Reshaping a minibinder against an ATP-binding protein

The surface that the binder covers on this ATP-binding protein is largely helical and has two chemical characters. One side is acidic, with glutamate and aspartate side chains set around a leucine. Beside it lies a mostly nonpolar patch of phenylalanine, methionine and leucine, bordered by a histidine. The binder, a 67-residue miniprotein, lays its second and third helices across this surface.

Target sequence: MSAPEIPDAERTTCSQARAETSAAVRPLCAALPWRLARGLYEDALLVADELVANAIRHGDGMTRFSACVHGRDLVISVRDRSTRLPCDQPHDPTRPGGFGWLMIQHLARRVSVDRHDDGKTVTAVLRIDRPNGDTASRR

Starting binder sequence: SRVRRQVEDVIDEIVGLFEAHPGKDFSFRPLVYQKRDYVLNNPLPDAEHYRLLTMLKIIRRHVREAL

The two are predicted to dock like this:
């Protein structure tokens, strides 16, 4: 018997995270002009890939992944086993992990880190933009 | 080598856009210059080049959209 409301897998691969992100974003992409849909898809996959990579490389492993939509926001969350905050050195682009972290911060409209007793959750929110809408709000 | 050339080509294209619009403030400008320096000064495996290529193509799209 698996835990009812906790993911069955303690470790989700980048491929599984990518598939989950694609599934979550696809219906929203159908509601957008094709150019914005492709951009959101690409941004979402990169953010998911980098969040998972950071959890594996720097967070002692990923314990939870989710990608879901709330209104016009795609919300991607990754939980790991480290309470060390990535924002302690948020502007170090010379480190390999630092470049991925800076990419996430540039692509997401919002990034948050919630610390727990046994790890942390990093959440990135991507806004589903319209052609004349809020593209510039991420600058 | 082939993917390295692709990485270098995309970097050059983005830098060309920066230089063609010198008054424009691109949020990705510091990142692209730092990554160019990293690529120029470090031998990287092909897997890392593919990862960089993906990131750079996304940056290029954002730079073009900001024009």
């Amino acid at each position: 018997m698996s835990a009812p409301e906790i993911p069955d897998a303690e470790r989700t691969t980048c491929s599984q995270a990518r598939a989950e992100t694609s599934a979550a974003v696809r219906p929203l992409c159908a509601a957008l002009p094709w150019r914005l849909a492709r951009g959101l898809y690409e941004d979402a996959l990169l953010v998911a890939d980098e969040l998972v990579a950071n959890a594996i490389r720097h967070g002692d492993g990923m314990t939870r992944f989710s990608a879901c939509v709330h209104g016009r926001d795609l919300v991607i969350s990754v939980r790991d086993r480290s309470t060390r905050l990535p924002c302690d050195q948020p502007h170090d682009p010379t480190r390999p992990g630092g470049f991925g972290w800076l990419m996430i911060q540039h692509l997401a409209r919002r990034v948050s880190v919630d610390r727990h007793d046994d790890g942390k959750t990093v959440t990135a929110v991507l806004r589903i933009d319209r052609p004349n809408g809020d593209t510039a709000s991420r600058r | 080598s082939r993917v390295r050339r692709q990485v270098e080509d995309v970097i050059d294209e983005i830098v060309g856009l920066f230089e063609a619009h010198p008054g424009k403030d691109f949020s990705f400008r510091p990142l692209v210059y730092q990554k160019r320096d990293y690529v120029l000064n470090n031998p990287l495996p092909d897997a890392e080049h593919y990862r960089l290529l993906t990131m750079l193509k996304i940056i290029r799209r954002h730079v073009r959209e900001a024009l």

All structures and effects on binding described here come from computation, not experiment. Each variant carries one or two swaps and is compared with the template, the best design up to that point.

The first variant combines L52->Y and M55->D in the binder's third helix, where L52 rests on target F99 and M55 lies among target L46, E50, F99 and M103. The result is a predicted loss. Y52 only grazes target P96 and G97, while D55 keeps contact with M103 but brings a negative charge close to E50. Repulsion and reduced nonpolar packing are both plausible causes, though the swaps cannot be judged separately.

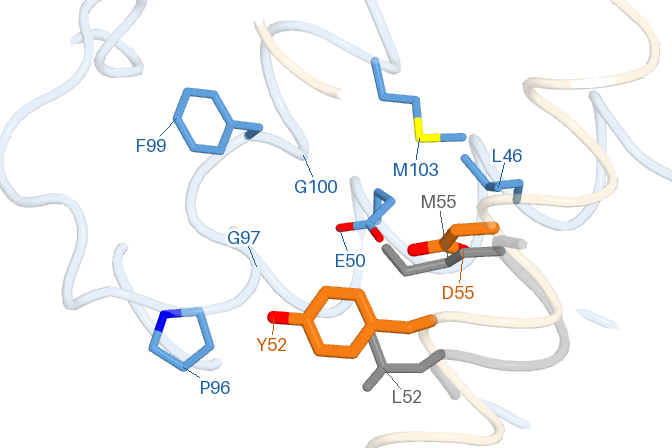
Binder swaps M55->D and L52->Y, with old side chains in gray, new ones in orange and target residues, including L46, E50, F99 and M103, in blue. Throughout, dashed lines are the polar contacts of just the one model drawn; the description keeps to bonds found in a majority of the models.

Next come F28->M and H62->Y. Binder F28, in the second helix, leans on target H106, and H62, in the third, hydrogen-bonds to target D43 and touches L107. A large predicted loss follows. M28 reaches target L102, M103 and H106, and Y62 keeps the D43 bond while meeting H106 and L107. Elsewhere, binder S27 loses its backbone hydrogen bond to H106 and binder L52 leaves F99, so the new side chains may fit only at the expense of the wider interface.

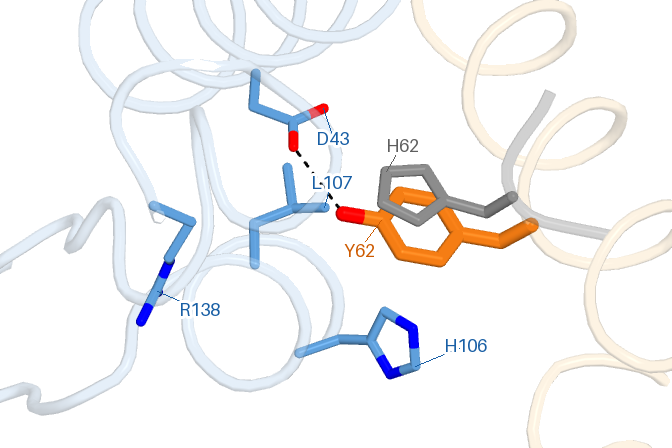
H62->Y beside target D43, H106 and L107.

F28->L and Y38->P both alter the second helix, replacing the ring against target H106 and a tyrosine that brushes target P96. This variant suffers a large predicted loss, and its position on the target cannot be modelled reliably. Proline may disrupt the helix, and leucine may be a poor substitute for the ring.

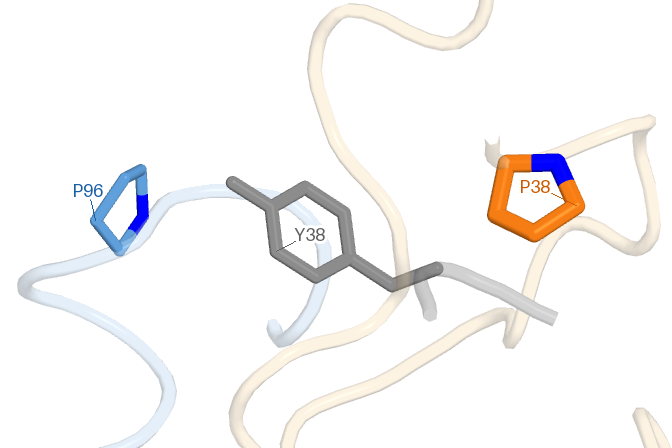
Y38->P near target P96, with the variant laid onto the template's pose.

Another variant pairs R61->N with A66->W in the third helix. Binder R61 forms salt bridges with target E42 and D43, and it lies against G39 and hydrogen-bonds to its backbone; A66 has no lasting contact. The predicted loss is large, and no dependable arrangement of the complex emerges. Short, neutral asparagine probably cannot replace arginine here, although the bulky tryptophan could also contribute.

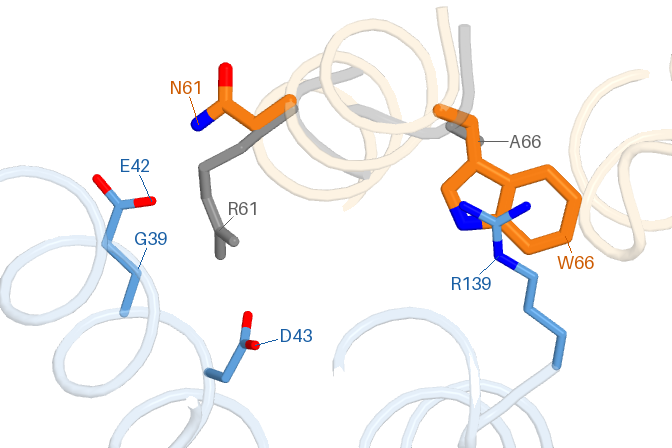
R61->N and A66->W overlaid on the template's pose, with target G39, E42, D43 and R139.

A66->S changes only that alanine, which has no steady partner on the target. Predicted binding is essentially unchanged, and the template is retained. Serine finds no partner either, which suggests that a small side chain here has little bearing on the interface.

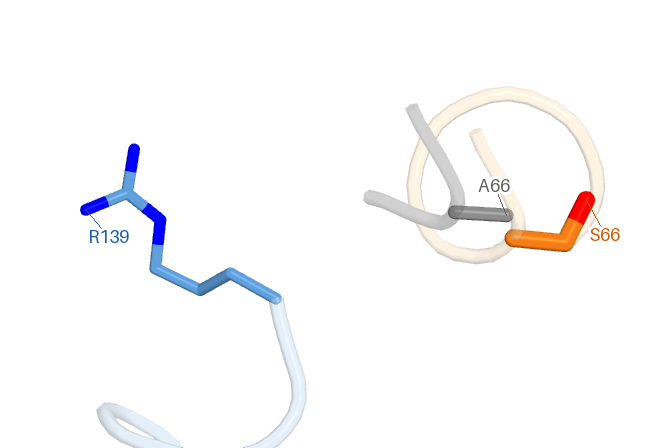
A66->S shown with target R139.

R61->K puts another positive residue in place of the arginine that engages target G39, E42 and D43. On its own it brings a large predicted loss, leaving the binder's placement uncertain. Charge alone seems insufficient. Arginine's flat guanidinium group can donate hydrogen bonds to carboxylates and backbone at once, in a geometry that lysine's amine cannot readily copy.

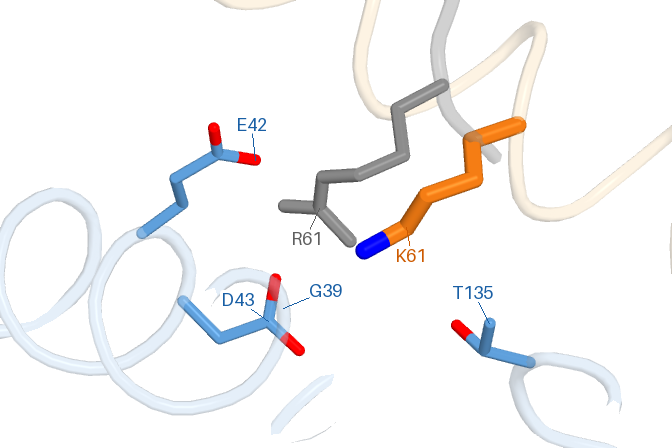
R61->K beside target G39, E42 and D43.

L31->V and I58->H alter a nonpolar residue on each contacting helix. Binder L31 sits against target F99 and L102, and I58 against target E42 and L46. Together they produce a large predicted loss, with no trustworthy model of the new contacts. Valine is shorter and less suited to helices than leucine, and histidine is more polar than isoleucine, so either could weaken the packing.

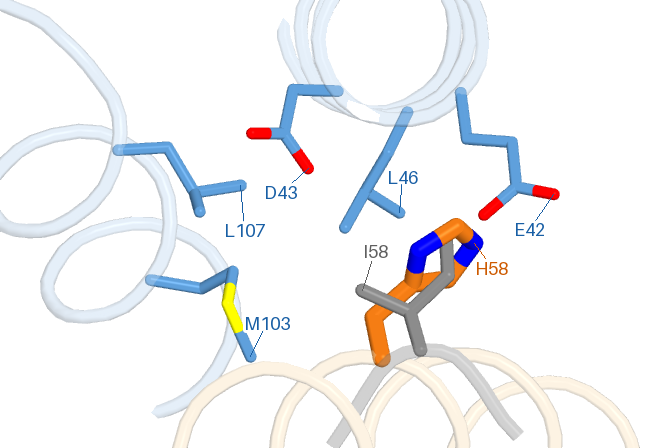
I58->H among target E42, L46, M103 and L107.

H62->F exchanges the binder histidine that bonds to target D43 and touches L107. The outcome is a large predicted loss, and the binder has no well-defined place on the target. Phenylalanine cannot hydrogen-bond to D43, which may explain it. The earlier tyrosine variant keeps that bond yet also fares badly, so ring size may matter too, although that variant carries a second swap.

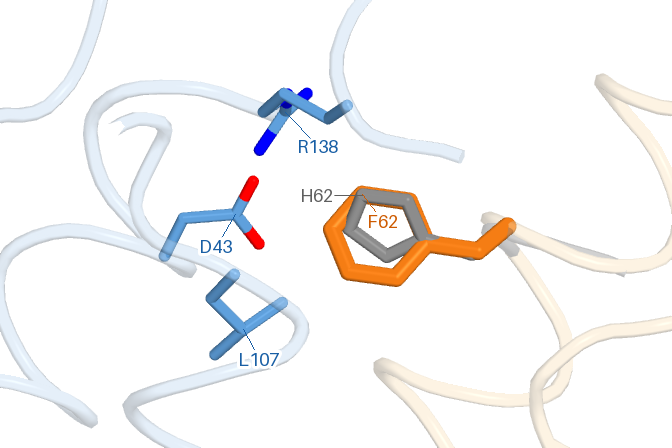
H62->F superimposed on the template's pose, near target D43 and L107.

K24->E is combined with L31->M. Binder K24 lies in a loop without steady target contact, while L31 touches target F99 and L102. This yields a predicted gain, and both swaps enter the template. M31 retains the leucine's partners and extends to target M103 and H106, whereas E24 stays out of contact. A longer, flexible side chain filling the nonpolar patch is the likelier explanation, but neither swap is tested alone.

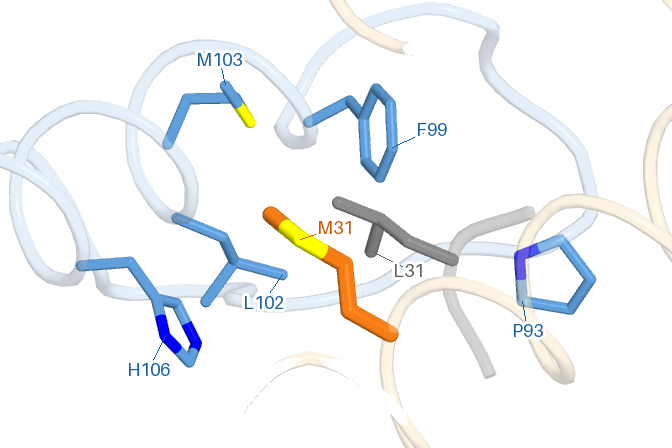
L31->M with target F99, L102, M103 and H106.

On this template, I58->F and R61->Y introduce aromatic rings into the third helix. Binder I58 now contacts target E42, L46 and L107, and R61 still engages G39, E42 and D43. The variant shows a large predicted loss and cannot be placed with confidence. Tyrosine cannot form the arginine's salt bridges, and phenylalanine may add crowding.

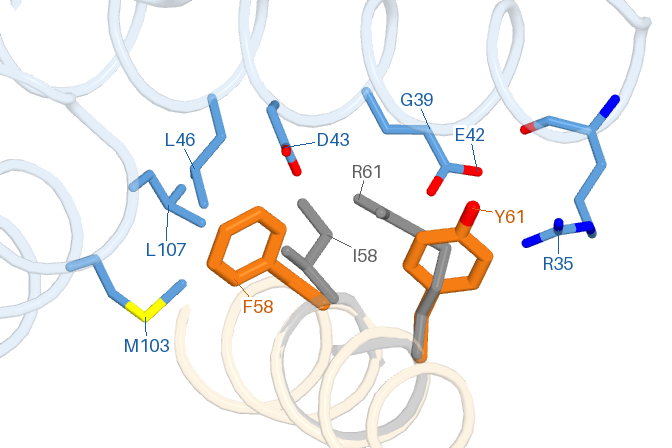
I58->F and R61->Y laid onto the template's pose, with target G39, E42, D43, L46 and L107.

S27->P changes a binder loop residue just ahead of the second helix, which in this template only skims target H106. A predicted loss results. P27 makes no steady contact, and although binder F28 gains target M103, binder M55 loses L46 and E50 and binder I58 loses L107. The stiffer loop may shift how the third helix sits on the target.

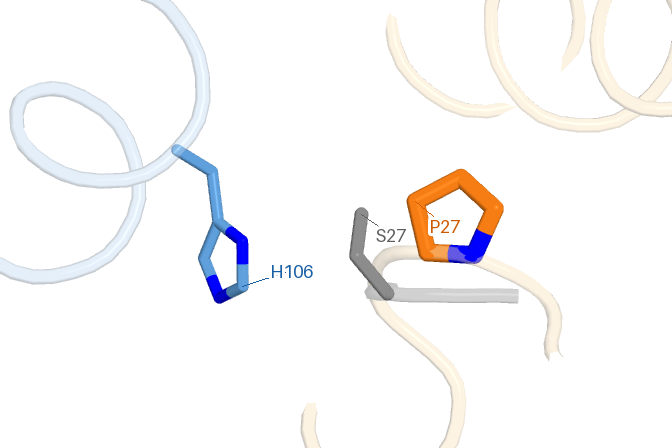
S27->P next to target H106.

M31->Y and K35->D act on the second helix, where M31 spans target F99, L102, M103 and H106, and K35 lies against F99. There is a large predicted loss, and the geometry of the complex is unresolved. A rigid tyrosine may not fit where methionine does, and a short, charged aspartate is probably a poor neighbour for the F99 ring.

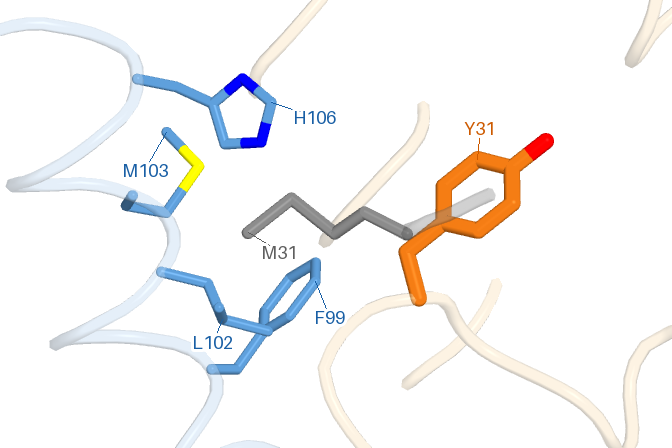
M31->Y overlaid on the template's pose, among target F99, L102, M103 and H106.

F28->L now appears alone, replacing the binder ring that rests on target H106. It causes a large predicted loss. L28 still touches H106, but binder M55 parts from target L46 and E50. The phenylalanine may help seat the whole binder, a reading consistent with the earlier variants that carry methionine or leucine here.

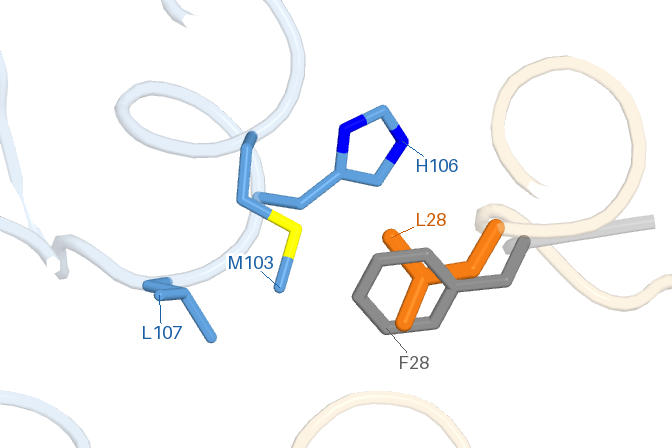
F28->L beside target M103, H106 and L107.

L44->M, at a binder loop position without stable target contact, accompanies R61->Y, which replaces the arginine held by target G39, E42 and D43. The predicted loss is again large, with no reliable bound arrangement. Given the lysine result, removal of the arginine is the probable cause, though an effect of M44 is not excluded.

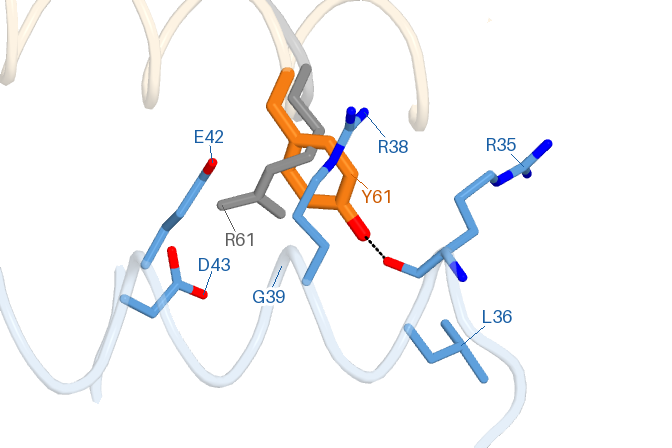
R61->Y near target R38, G39, E42 and D43.

R61->W sets tryptophan in place of the same arginine and its links to target G39, E42 and D43. This single swap gives a large predicted loss, and the binder's orientation is left in doubt. A broad aromatic surface apparently cannot make up for arginine's combination of charge and hydrogen bonding.

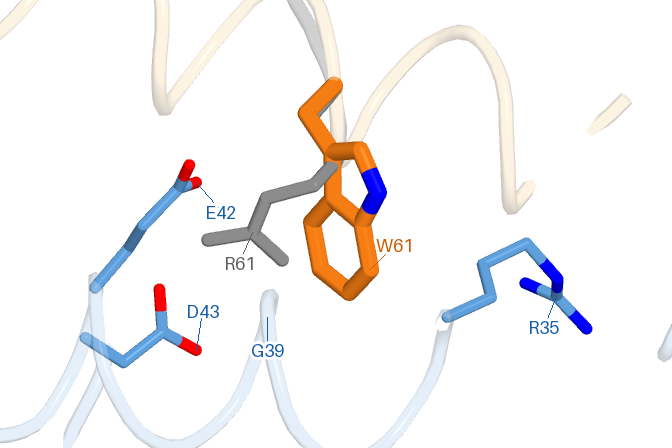
R61->W superimposed on the template's pose, with target R35, G39, E42 and D43.

R51->Y concerns a different third-helix arginine, which forms a salt bridge with target E50 but also lies near the positive target R57. The swap leads to a predicted loss. Y51 hydrogen-bonds to E50 and lies against it and target A3 and P4. Binder S27, F28 and E48 gain contacts with target H106, M103 and P4, respectively, while binder M55 loses L46 and E50. The additions seem not to repay the lost salt bridge and methionine packing.

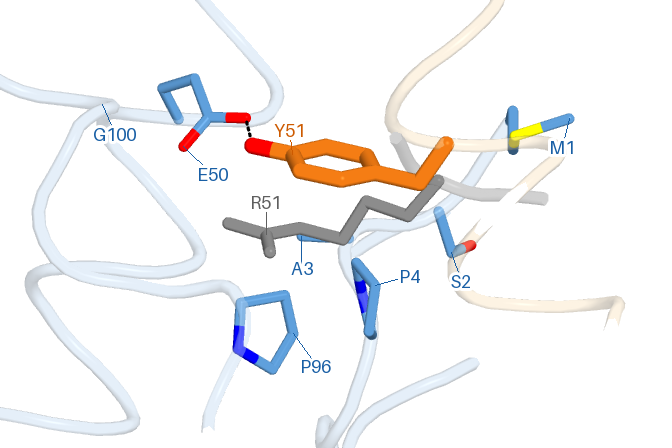
R51->Y with target A3, P4 and E50.

E24->Q removes the charge from a binder loop residue that has no regular contact with the target. The predicted effect is neutral, so E24 stays in the template. Q24 likewise has no steady partner, and a new hydrogen bond from binder Y38 to the backbone of target P93 brings no evident benefit. The earlier predicted gain therefore seems not to depend on a negative charge at position 24.

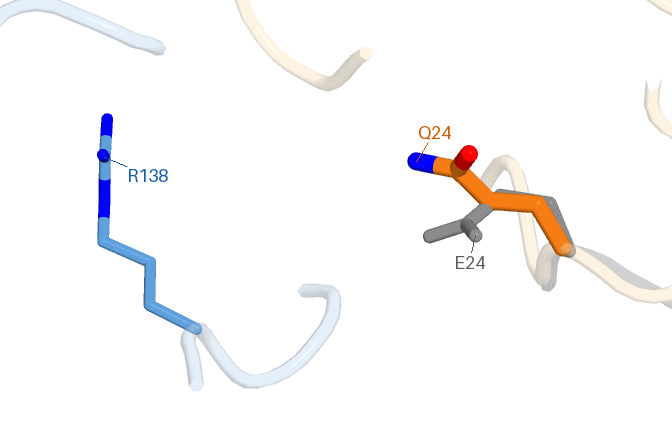
E24->Q shown with target R138.

K35->M replaces the second-helix lysine that lies against target F99. It produces a predicted gain and is carried into the template. M35 keeps the F99 contact, binder Q34 and Y38 now also settle against that ring, and binder F28 reaches target M103. Methionine offers a reach similar to lysine's without the charge, which probably lets the helix close more snugly over the nonpolar patch.

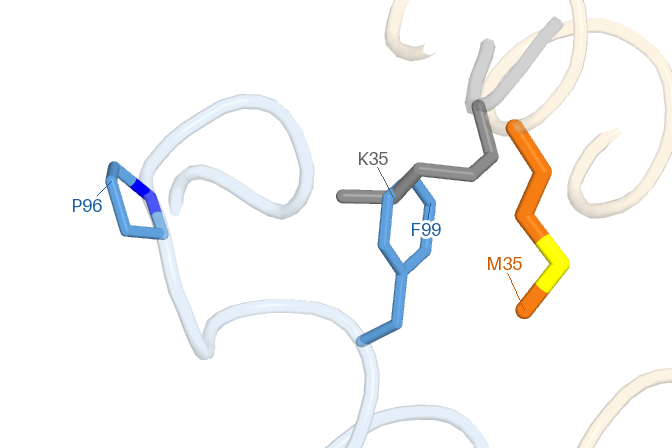
K35->M beside target P96 and F99.

The best design overall carries K24->E, L31->M and K35->M. It shows a large predicted gain over the starting binder, and its interface is modelled with confidence.

Final binder sequence: SRVRRQVEDVIDEIVGLFEAHPGEDFSFRPMVYQMRDYVLNNPLPDAEHYRLLTMLKIIRRHVREAL

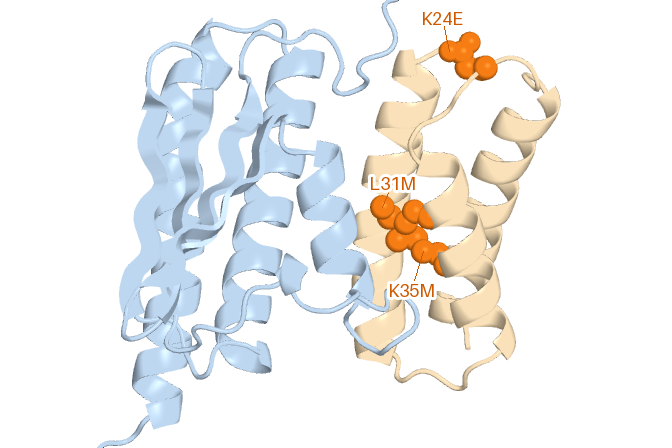
The whole final complex, with the target in pale blue, the binder in pale orange and the side chains that differ from the start as orange spheres.

Over the target's F99, L102, M103 and H106, the predictions favor nonpolar side chains from the binder's second helix: phenylalanine at 28 and flexible methionines at 31 and 35, with Q34 and Y38 also covering F99. Of the two methionines, only M35 is supported by a swap made alone. From the third helix, binder M55, I58 and I59 continue the packing across target L46, M103 and L107, although I59 is never varied and the other two change only in paired swaps.

On the acidic side, the predictions favor specific polar partners. Binder position 61 calls for arginine against target G39, E42 and D43, since every variant without it shows a large predicted loss. Histidine is preferred at 62 for target D43, and arginine at 51 for target E50. Binder positions 24 and 66 tolerate the modest polar swaps tried there.

The predictions argue against replacing binder R61 or F28, even with a similar residue, and against larger rings at 62, tyrosine at 51 or proline at 27. Paired swaps also cast suspicion on aspartate at 35 or 55, proline at 38, valine or tyrosine at 31, and rings at 58. New contacts at the rim appear to be worth little if the central packing loosens to make them.